Biochemist: The target is a lipoyl-binding domain-containing protein from Corynebacterium.

Its sequence is: MDIFAPFAGHVRFEVVDGQSVAAGEHLAVVEAVKIEAPVAAPGPGVVRRDAAENFSAVAGGDLLLHLDELPDTRDRTGGAEL

The starting antibody Fv, numbered sequentially along each chain, is: VH: QVQLQESGPGLVKPSETLSLTCTVSGFSVSSYMLHWVRQAPGKGLEWLGVIKVGYPTLYNTPFTSRLTISVDTSKNQFSLKLSSVTAADTAVYYCARSRNDAFDHWGQGTLVTVSS VL: EIVLTQSPDFQSVTPKEKVTITCRASQSVKRFVHWYQQKPDQSPKLLIKHASVLESGIPSRFSGSGSGTDFTLTINSLEAEDAATYYCQQSREHPLTFGQGTKLEIK

Here is the predicted structure of the unmutated complex.
């Protein structure tokens, strides 16, 4: 899936290429003058850092990275052994 | 296939301007973040700055008043000018490309000596 | 500015032995650390990016690990051609900074 900038600013990535993430993990922060917005993973997946470069300026709607989706299978074995 | 090569005078007099050009092949200077890094003899590596076409150029803090990095897209080149040089600016100067945060290709380096 | 401190500064090593070089950052750089090899009179060569990802064409005896502030480069069976100076570099924030280097020599 494609991950886009929410508004214009500078991107700082929180993740590296090939990194696995859970839903809600921060992928990047987009910084404008006095405003920062984290960009979170909409679901679990593997990061591809193949679009925007770290520290670069972006416009709203610019492609930041790709997330190769994984099944949202949670090991719910909270008290159970795995 | 991807190559970067530095060129320019190897000897510069104190107080004058050091000027280098990096000639690039195998990719466009418009497509990547491009850096200058230097290494004083027997010393470690020092990042000088980065240029990306269409974006503000960024310099390491000690060099903000003396350093200019520029690009010539028609020649597929980018350049460094460092003014008011002293013996402390004697170093091997590298141009480099970054991709995915790391410097994946480097020029061969060129020694610049600052001496009377 | 983020300072990277490598250890050791110098090491004389025997072929086929395991070599470990460390890099410690003055503040968290997450996984934004890269390792370079520089042989005498050559430009640096990228070995490891993002702490642990081996660059294409680099022998598998090289590996990297760490996150946050503490990072390690390992050479798992030293070869004679591995005699060089090794640098870590952070890309978490500008200015980009390098460690002071670790020189490996063959005994």
């Amino acid at each position: 899936m494609d991950i886009f900038a929410p508004f214009a600013g500078h991107v700082r990535f929180e993740v590296v290429d090939g990194q696995s993430v859970a839903a809600g993990e921060h992928l990047a922060v987009v910084e404008a003058v006095k405003i920062e917005a984290p960009v979170a993973a909409p679901g679990p997946g593997v990061v591809r850092r193949d679009a925007a470069e770290n520290f670069s300026a972006v416009a709203g709607g610019d492609l930041l990275l790709h997330l190769d989706e994984l099944p949202d299978t949670r090991d719910r074995t909270g008290g159970a052994e795995l | 296939q991807v190559q970067l090569q530095e060129s320019g005078p190897g000897l510069v007099k104190p107080s004058e301007t050091l000027s280098l050009t990096c000639t690039v092949s195998g990719f466009s200077v418009s497509s990547y973040m491009l850096h200058w890094v230097r290494q004083a003899p027997g010393k470690g590596l020092e990042w000088l700055g980065v240029i990306k076409v269409g974006y503000p150029t960024l310099y390491n803090t000690p060099f903000t008043s003396r350093l200019t990095i520029s690009v010539d897209t028609s020649k597929n080149q980018f350049s460094l000018k460092l003014s008011s040089v002293t013996a402390a600016d004697t170093a091997v100067y590298y141009c480099a490309r970054s991709r995915n945060d790391a410097f994946d290709h480097w020029g061969q380096g060129t020694l610049v000596t600052v001496s009377s | 500015e983020i300072v990277l401190t490598q250890s050791p500064d110098f090491q004389s090593v025997t072929p086929k032995e395991k070599v470990t070089i460390t890099c410690r950052a003055s503040q968290s750089v997450k996984r934004f650390v890269h390792w370079y090899q520089q042989k005498p009179d050559q430009s640096p060569k990228l070995l490891i990016k993002h702490a642990s990802v081996l660059e294409s064409g680099i022998p598998s005896r090289f590996s990297g690990s760490g996150s946050g502030t503490d990072f390690t480069l390992t050479i798992n069976s030293l070869e004679a051609e591995d005699a060089a100076t090794y640098y870590c570099q952070q890309s978490r924030e500008h200015p980009l900074t390098f460690g002071q280097g670790t020189k490996l020599e063959i005994k």

Structural biologist: All the structures and outcomes we discuss are predictions from a structural model, plausible but untested by experiment.

Biochemist: What happens with histidine in place of light-chain Lys30, in CDR-L1?

Structural biologist: It is predicted to impair binding. Lys30 forms a salt bridge with the target's Glu14. The mutant cannot be placed reliably, but a shorter, mostly neutral histidine would probably lose that pairing.

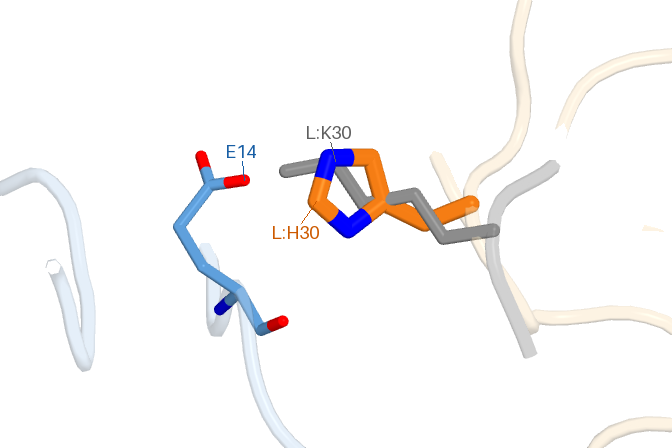
Histidine (orange) replaces light-chain Lys30 (gray) near the target's Glu14 (blue). Only one of the repeated predictions is pictured each time, with dashes for its possible hydrogen bonds; the text follows the consensus of the predictions, so the two can differ.

Biochemist: And phenylalanine in place of light-chain His50, in CDR-L2?

Structural biologist: Predicted binding is essentially unchanged, so the starting design remains our baseline. Both rings rest against the target's Val16, which suggests that histidine's polar atoms matter little here.

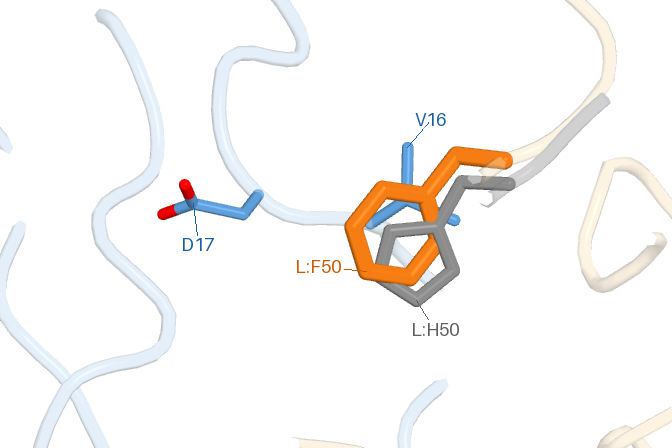
Phenylalanine replaces light-chain His50, beside target residues Val16 and Asp17.

Biochemist: What about serine in place of light-chain Phe32, with leucine in place of light-chain His94?

Structural biologist: The calculation disfavors the pair. In the baseline, Phe32 of CDR-L1 lies against the target's Phe13, Glu14 and Val16, while His94 of CDR-L3 meets its Phe55. Serine would presumably give up much of the ring's packing, but the new arrangement is uncertain, and this design alone cannot separate the mutations.

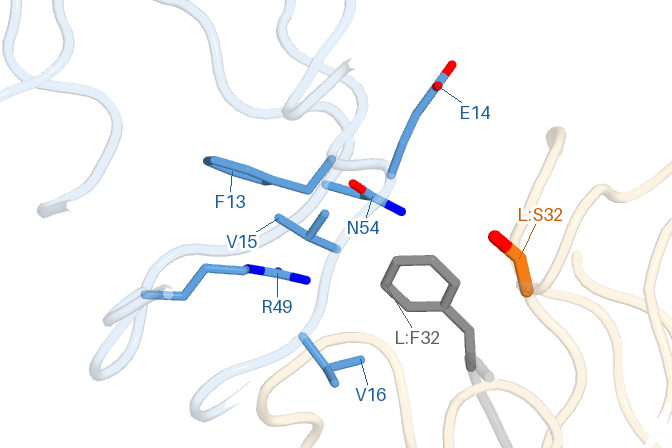
Serine replaces light-chain Phe32, shown with target residues Phe13 through Val16, Arg49 and Asn54.

Biochemist: Suppose the light chain has tyrosine in place of Phe32 and isoleucine in place of Ser91.

Structural biologist: That is expected to be a much weaker binder. Ser91, in CDR-L3, only grazes the target's Asn54 and Phe55. Both mutations add bulk, so crowding is plausible, though there is no dependable structure to show it or to single out either one.

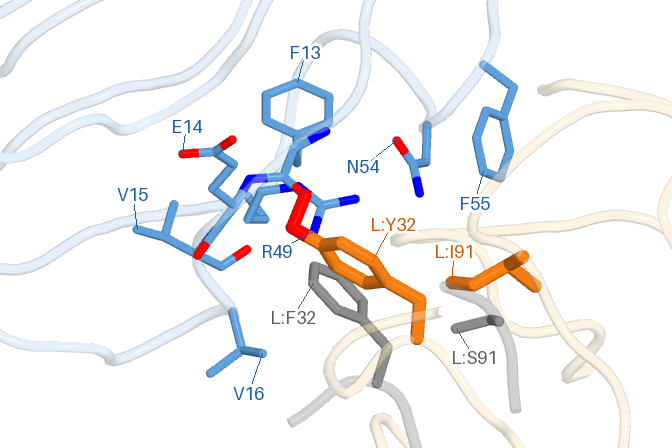
Tyrosine and isoleucine replace light-chain Phe32 and Ser91, with target residues including Phe13 through Val16, Asn54 and Phe55.

Biochemist: How about lysine in place of light-chain Arg31, plus phenylalanine in place of light-chain His94?

Structural biologist: Together they are predicted to impair binding. Arg31, in CDR-L1, touches the target's Val16, and His94 touches its Phe55. Lysine keeps the charge and phenylalanine keeps a ring, so altered shape may be responsible. The new contacts are unresolved, and either mutation could carry the cost.

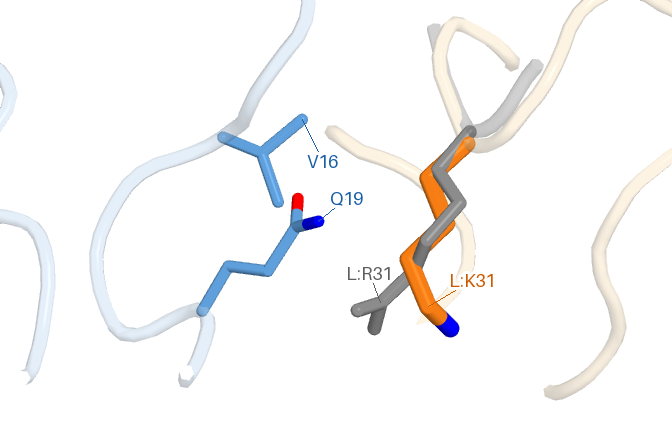
Lysine replaces light-chain Arg31, near the target's Val16 and Gln19.

Biochemist: What does tryptophan in place of light-chain Phe32 do?

Structural biologist: It is strongly disfavored by the calculation, and no convincing complex emerges. I infer that the space phenylalanine occupies against the target's Phe13, Glu14 and Val16 accommodates a double ring poorly.

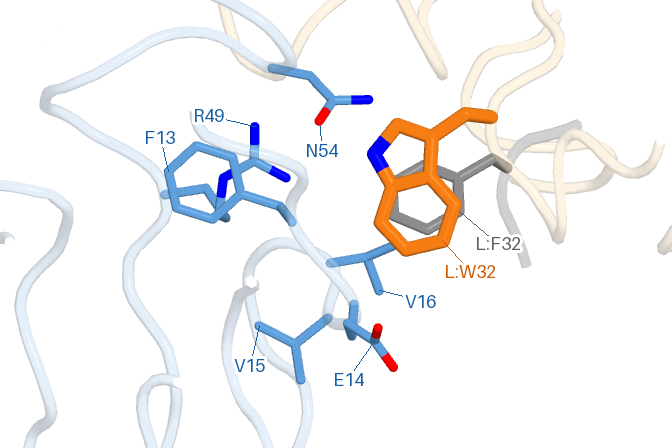
Tryptophan replaces light-chain Phe32, alongside target residues Phe13 through Val16, Arg49 and Asn54.

Biochemist: And glutamate in place of heavy-chain Met33, in CDR-H1?

Structural biologist: A weaker binder is expected. Met33 leans on the target's Glu53. Although the mutant's geometry is unclear, glutamate would likely bring two negative charges together.

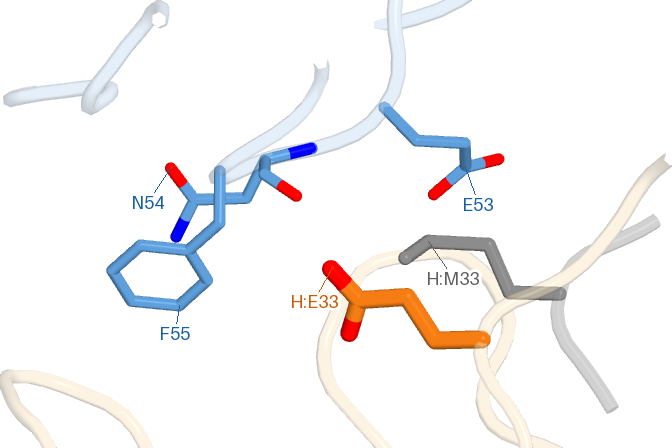
Glutamate replaces heavy-chain Met33, near the target's Glu53, Asn54 and Phe55.

Biochemist: What if we put glutamate in place of heavy-chain Arg99 and histidine in place of light-chain Phe32?

Structural biologist: That is predicted to impair binding severely. Arg99, in CDR-H3, only brushes the target's Glu53, but reversing its charge could introduce repulsion. Histidine also puts a more polar ring where Phe32 meets the target's Phe13 and Val16. Without a trustworthy structure, both remain possible explanations.

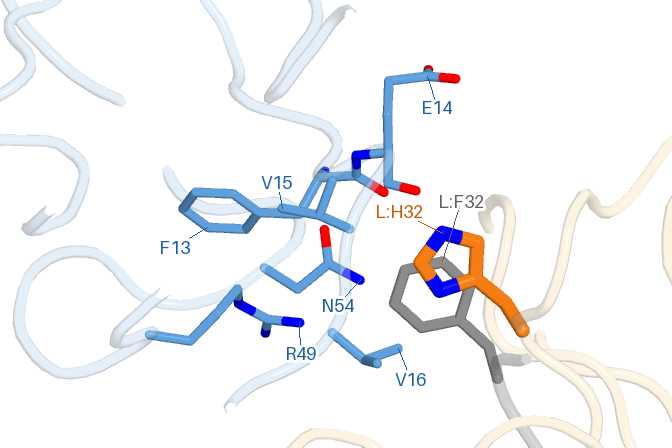
Histidine replaces light-chain Phe32, with target residues Phe13 through Val16, Arg49 and Asn54.

Biochemist: How does isoleucine in place of light-chain His50 fare?

Structural biologist: The calculation strongly disfavors it. Histidine and phenylalanine both lie against the target's Val16, whereas this design has no reliable placement. The position seems to suit a flat ring better than a branched side chain, even a hydrophobic one.

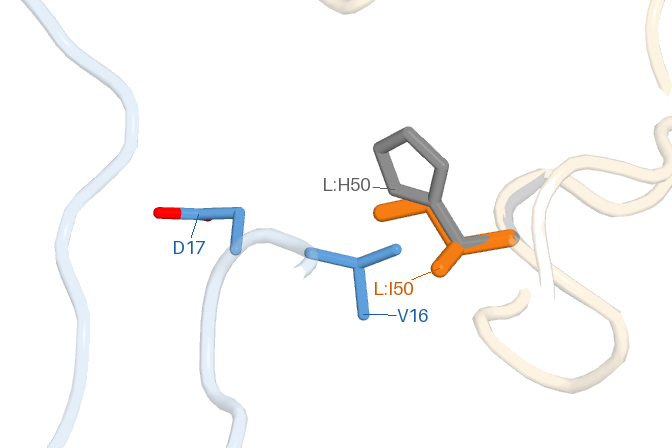
Isoleucine in place of light-chain His50 is overlaid on the baseline's pose, near the target's Val16 and Asp17.

Biochemist: What about leucine in place of light-chain His94 by itself?

Structural biologist: It is predicted to improve binding greatly, and this design becomes the baseline. Leucine contacts the target's Phe55, as histidine does, but its nonpolar branches probably match that strand residue's ring better. This also points to light-chain Ser32 as the liability in the earlier pairing.

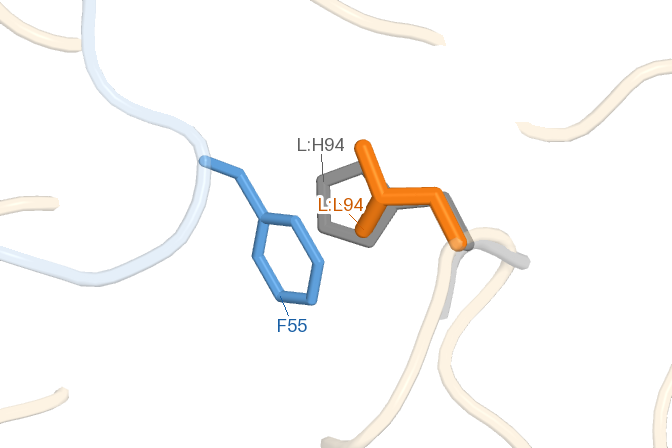
Leucine replaces light-chain His94, beside the target's Phe55.

Biochemist: From there, what about tyrosine in place of light-chain Leu94?

Structural biologist: That is expected to be a far weaker binder, so leucine stays. Leucine's contact with the target's Phe55 has no well-defined counterpart in the mutant. Taken with histidine, and more tentatively phenylalanine, this suggests that a compact aliphatic group fits here better than a ring.

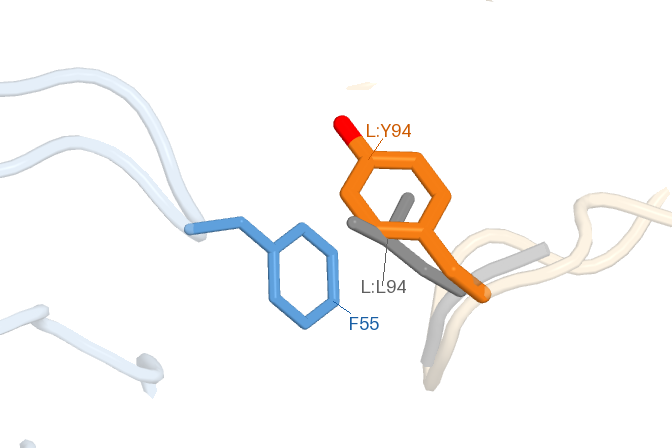
Tyrosine replaces light-chain Leu94, beside the target's Phe55.

Biochemist: And arginine in place of heavy-chain Ser98, in CDR-H3?

Structural biologist: The calculation has no clear preference, and serine is retained. Serine scarcely reaches the target's Glu53, while arginine hydrogen-bonds to the backbone of its Asn54. The cost of immobilizing a long side chain may offset that bond.

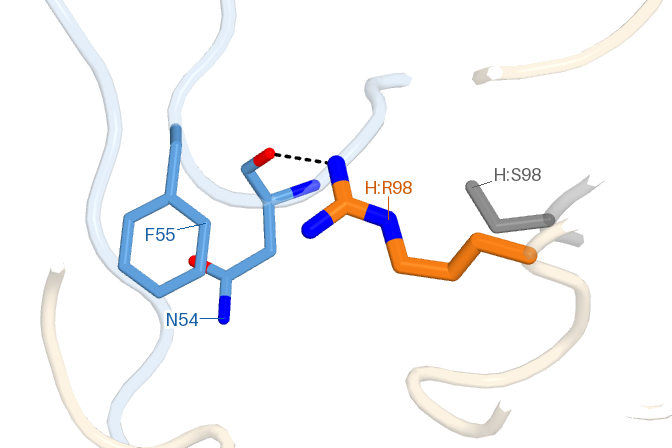
Arginine replaces heavy-chain Ser98, near target residues Asn54 and Phe55.

Biochemist: What does glutamate in place of heavy-chain Met33 do on this baseline?

Structural biologist: It is predicted to impair binding sharply. Glutamate sits against the target's Glu53 as methionine does, putting like charges close together, which supports the repulsion argument. Light-chain Arg92 also loses its hydrogen bond to the backbone of the target's Phe13.

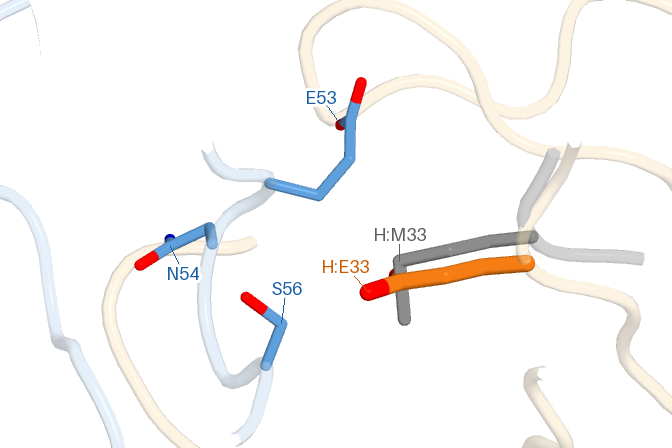
Glutamate replaces heavy-chain Met33, shown with the target's Glu53, Asn54 and Ser56.

Biochemist: How about methionine in place of heavy-chain Tyr55, in CDR-H2?

Structural biologist: The calculation favors it, and it joins light-chain Leu94 in the baseline. Tyrosine rests on the target's Ala57, whereas methionine settles against its Ser56. A flexible side chain may follow this surface more closely, though such a small shift does not fully explain the gain.

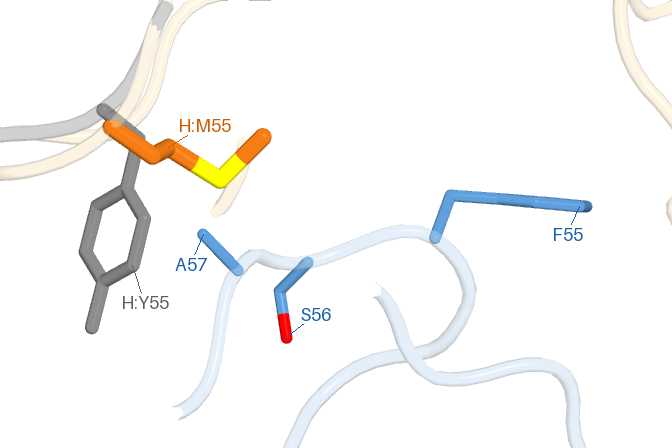
Methionine replaces heavy-chain Tyr55, near target residues Phe55, Ser56 and Ala57.

Biochemist: What happens with lysine in place of heavy-chain Met33 and tyrosine in place of light-chain Arg92?

Structural biologist: This is expected to be a stronger binder, and both mutations enter the baseline. Lys33 keeps methionine's packing against the target's Glu53, adds a salt bridge to it, and hydrogen-bonds to the backbone of the neighboring Asn54. Heavy-chain Lys52 and Met55 now touch Glu53 too, with Lys52 forming another salt bridge.

In CDR-L3, removing Arg92 sacrifices a salt bridge to the target's Glu14 and a hydrogen bond to its Phe13 backbone, but also takes a positive charge away from its Arg12. Tyrosine packs against Glu14 and hydrogen-bonds to it. Better charge matching is plausible at both sites, but neither mutation can be credited alone.

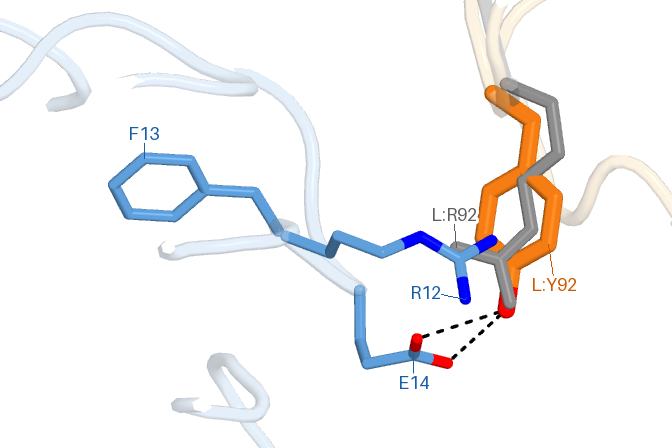
Tyrosine replaces light-chain Arg92, beside the target's Arg12, Phe13 and Glu14.

Biochemist: And glutamate in place of heavy-chain Met55?

Structural biologist: It is disfavored by the calculation, so methionine stays. Methionine touches the target's Glu53 and Ser56, while glutamate lies against its Ser56 and Ala57 and hydrogen-bonds to the Ala57 backbone. Heavy-chain Ser98 and Asp101 gain hydrogen bonds to Glu53, and heavy-chain Lys33 gains contact with Ser56. However, heavy-chain Lys33 and Lys52 both lose their salt bridges to Glu53, which may outweigh those additions.

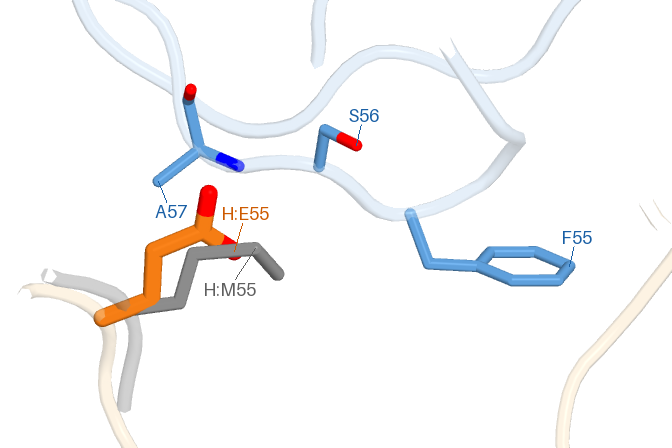
Glutamate replaces heavy-chain Met55, with the baseline overlaid on the new pose near the target's Phe55, Ser56 and Ala57.

Biochemist: Which design ranks highest overall?

Structural biologist: The one combining heavy-chain Lys33 and Met55 with light-chain Tyr92 and Leu94. Its interface is modelled with confidence, and it is expected to be a much stronger binder than the starting design.

Its sequence is: VH: QVQLQESGPGLVKPSETLSLTCTVSGFSVSSYKLHWVRQAPGKGLEWLGVIKVGMPTLYNTPFTSRLTISVDTSKNQFSLKLSSVTAADTAVYYCARSRNDAFDHWGQGTLVTVSS VL: EIVLTQSPDFQSVTPKEKVTITCRASQSVKRFVHWYQQKPDQSPKLLIKHASVLESGIPSRFSGSGSGTDFTLTINSLEAEDAATYYCQQSYELPLTFGQGTKLEIK

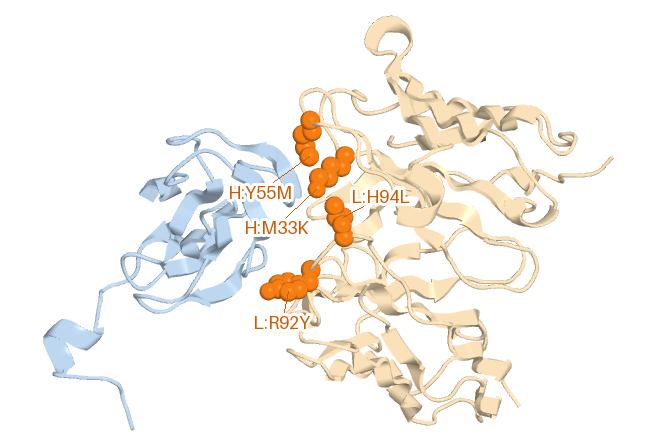
The whole final complex shows the target in pale blue and the binder in pale orange, with side chains that differ from the start as orange spheres.

Biochemist: So what does this target want from a binder?

Structural biologist: The predictions favor closely fitted packing with complementary charges around it. On the light chain, that means leucine at 94 against the target's Phe55, phenylalanine at 32 across its Phe13 through Val16, and a flat ring at 50, which joins Arg31 against that valine. Light-chain Lys30 and Tyr92 offer the target's Glu14 a positive charge and a hydrogen bond, while light-chain Glu93 pairs with its Arg12.

On the heavy chain, they favor lysines at 33 and 52 around the target's Glu53, with a flexible, neutral methionine at 55. Heavy-chain Asn100 supplies a hydrogen bond to the target's Arg49.

They argue against acidic side chains near the target's Glu53 and, on the light chain, against losing the charge at 30, replacing Phe32, or putting isoleucine at 50 or a ring at 94.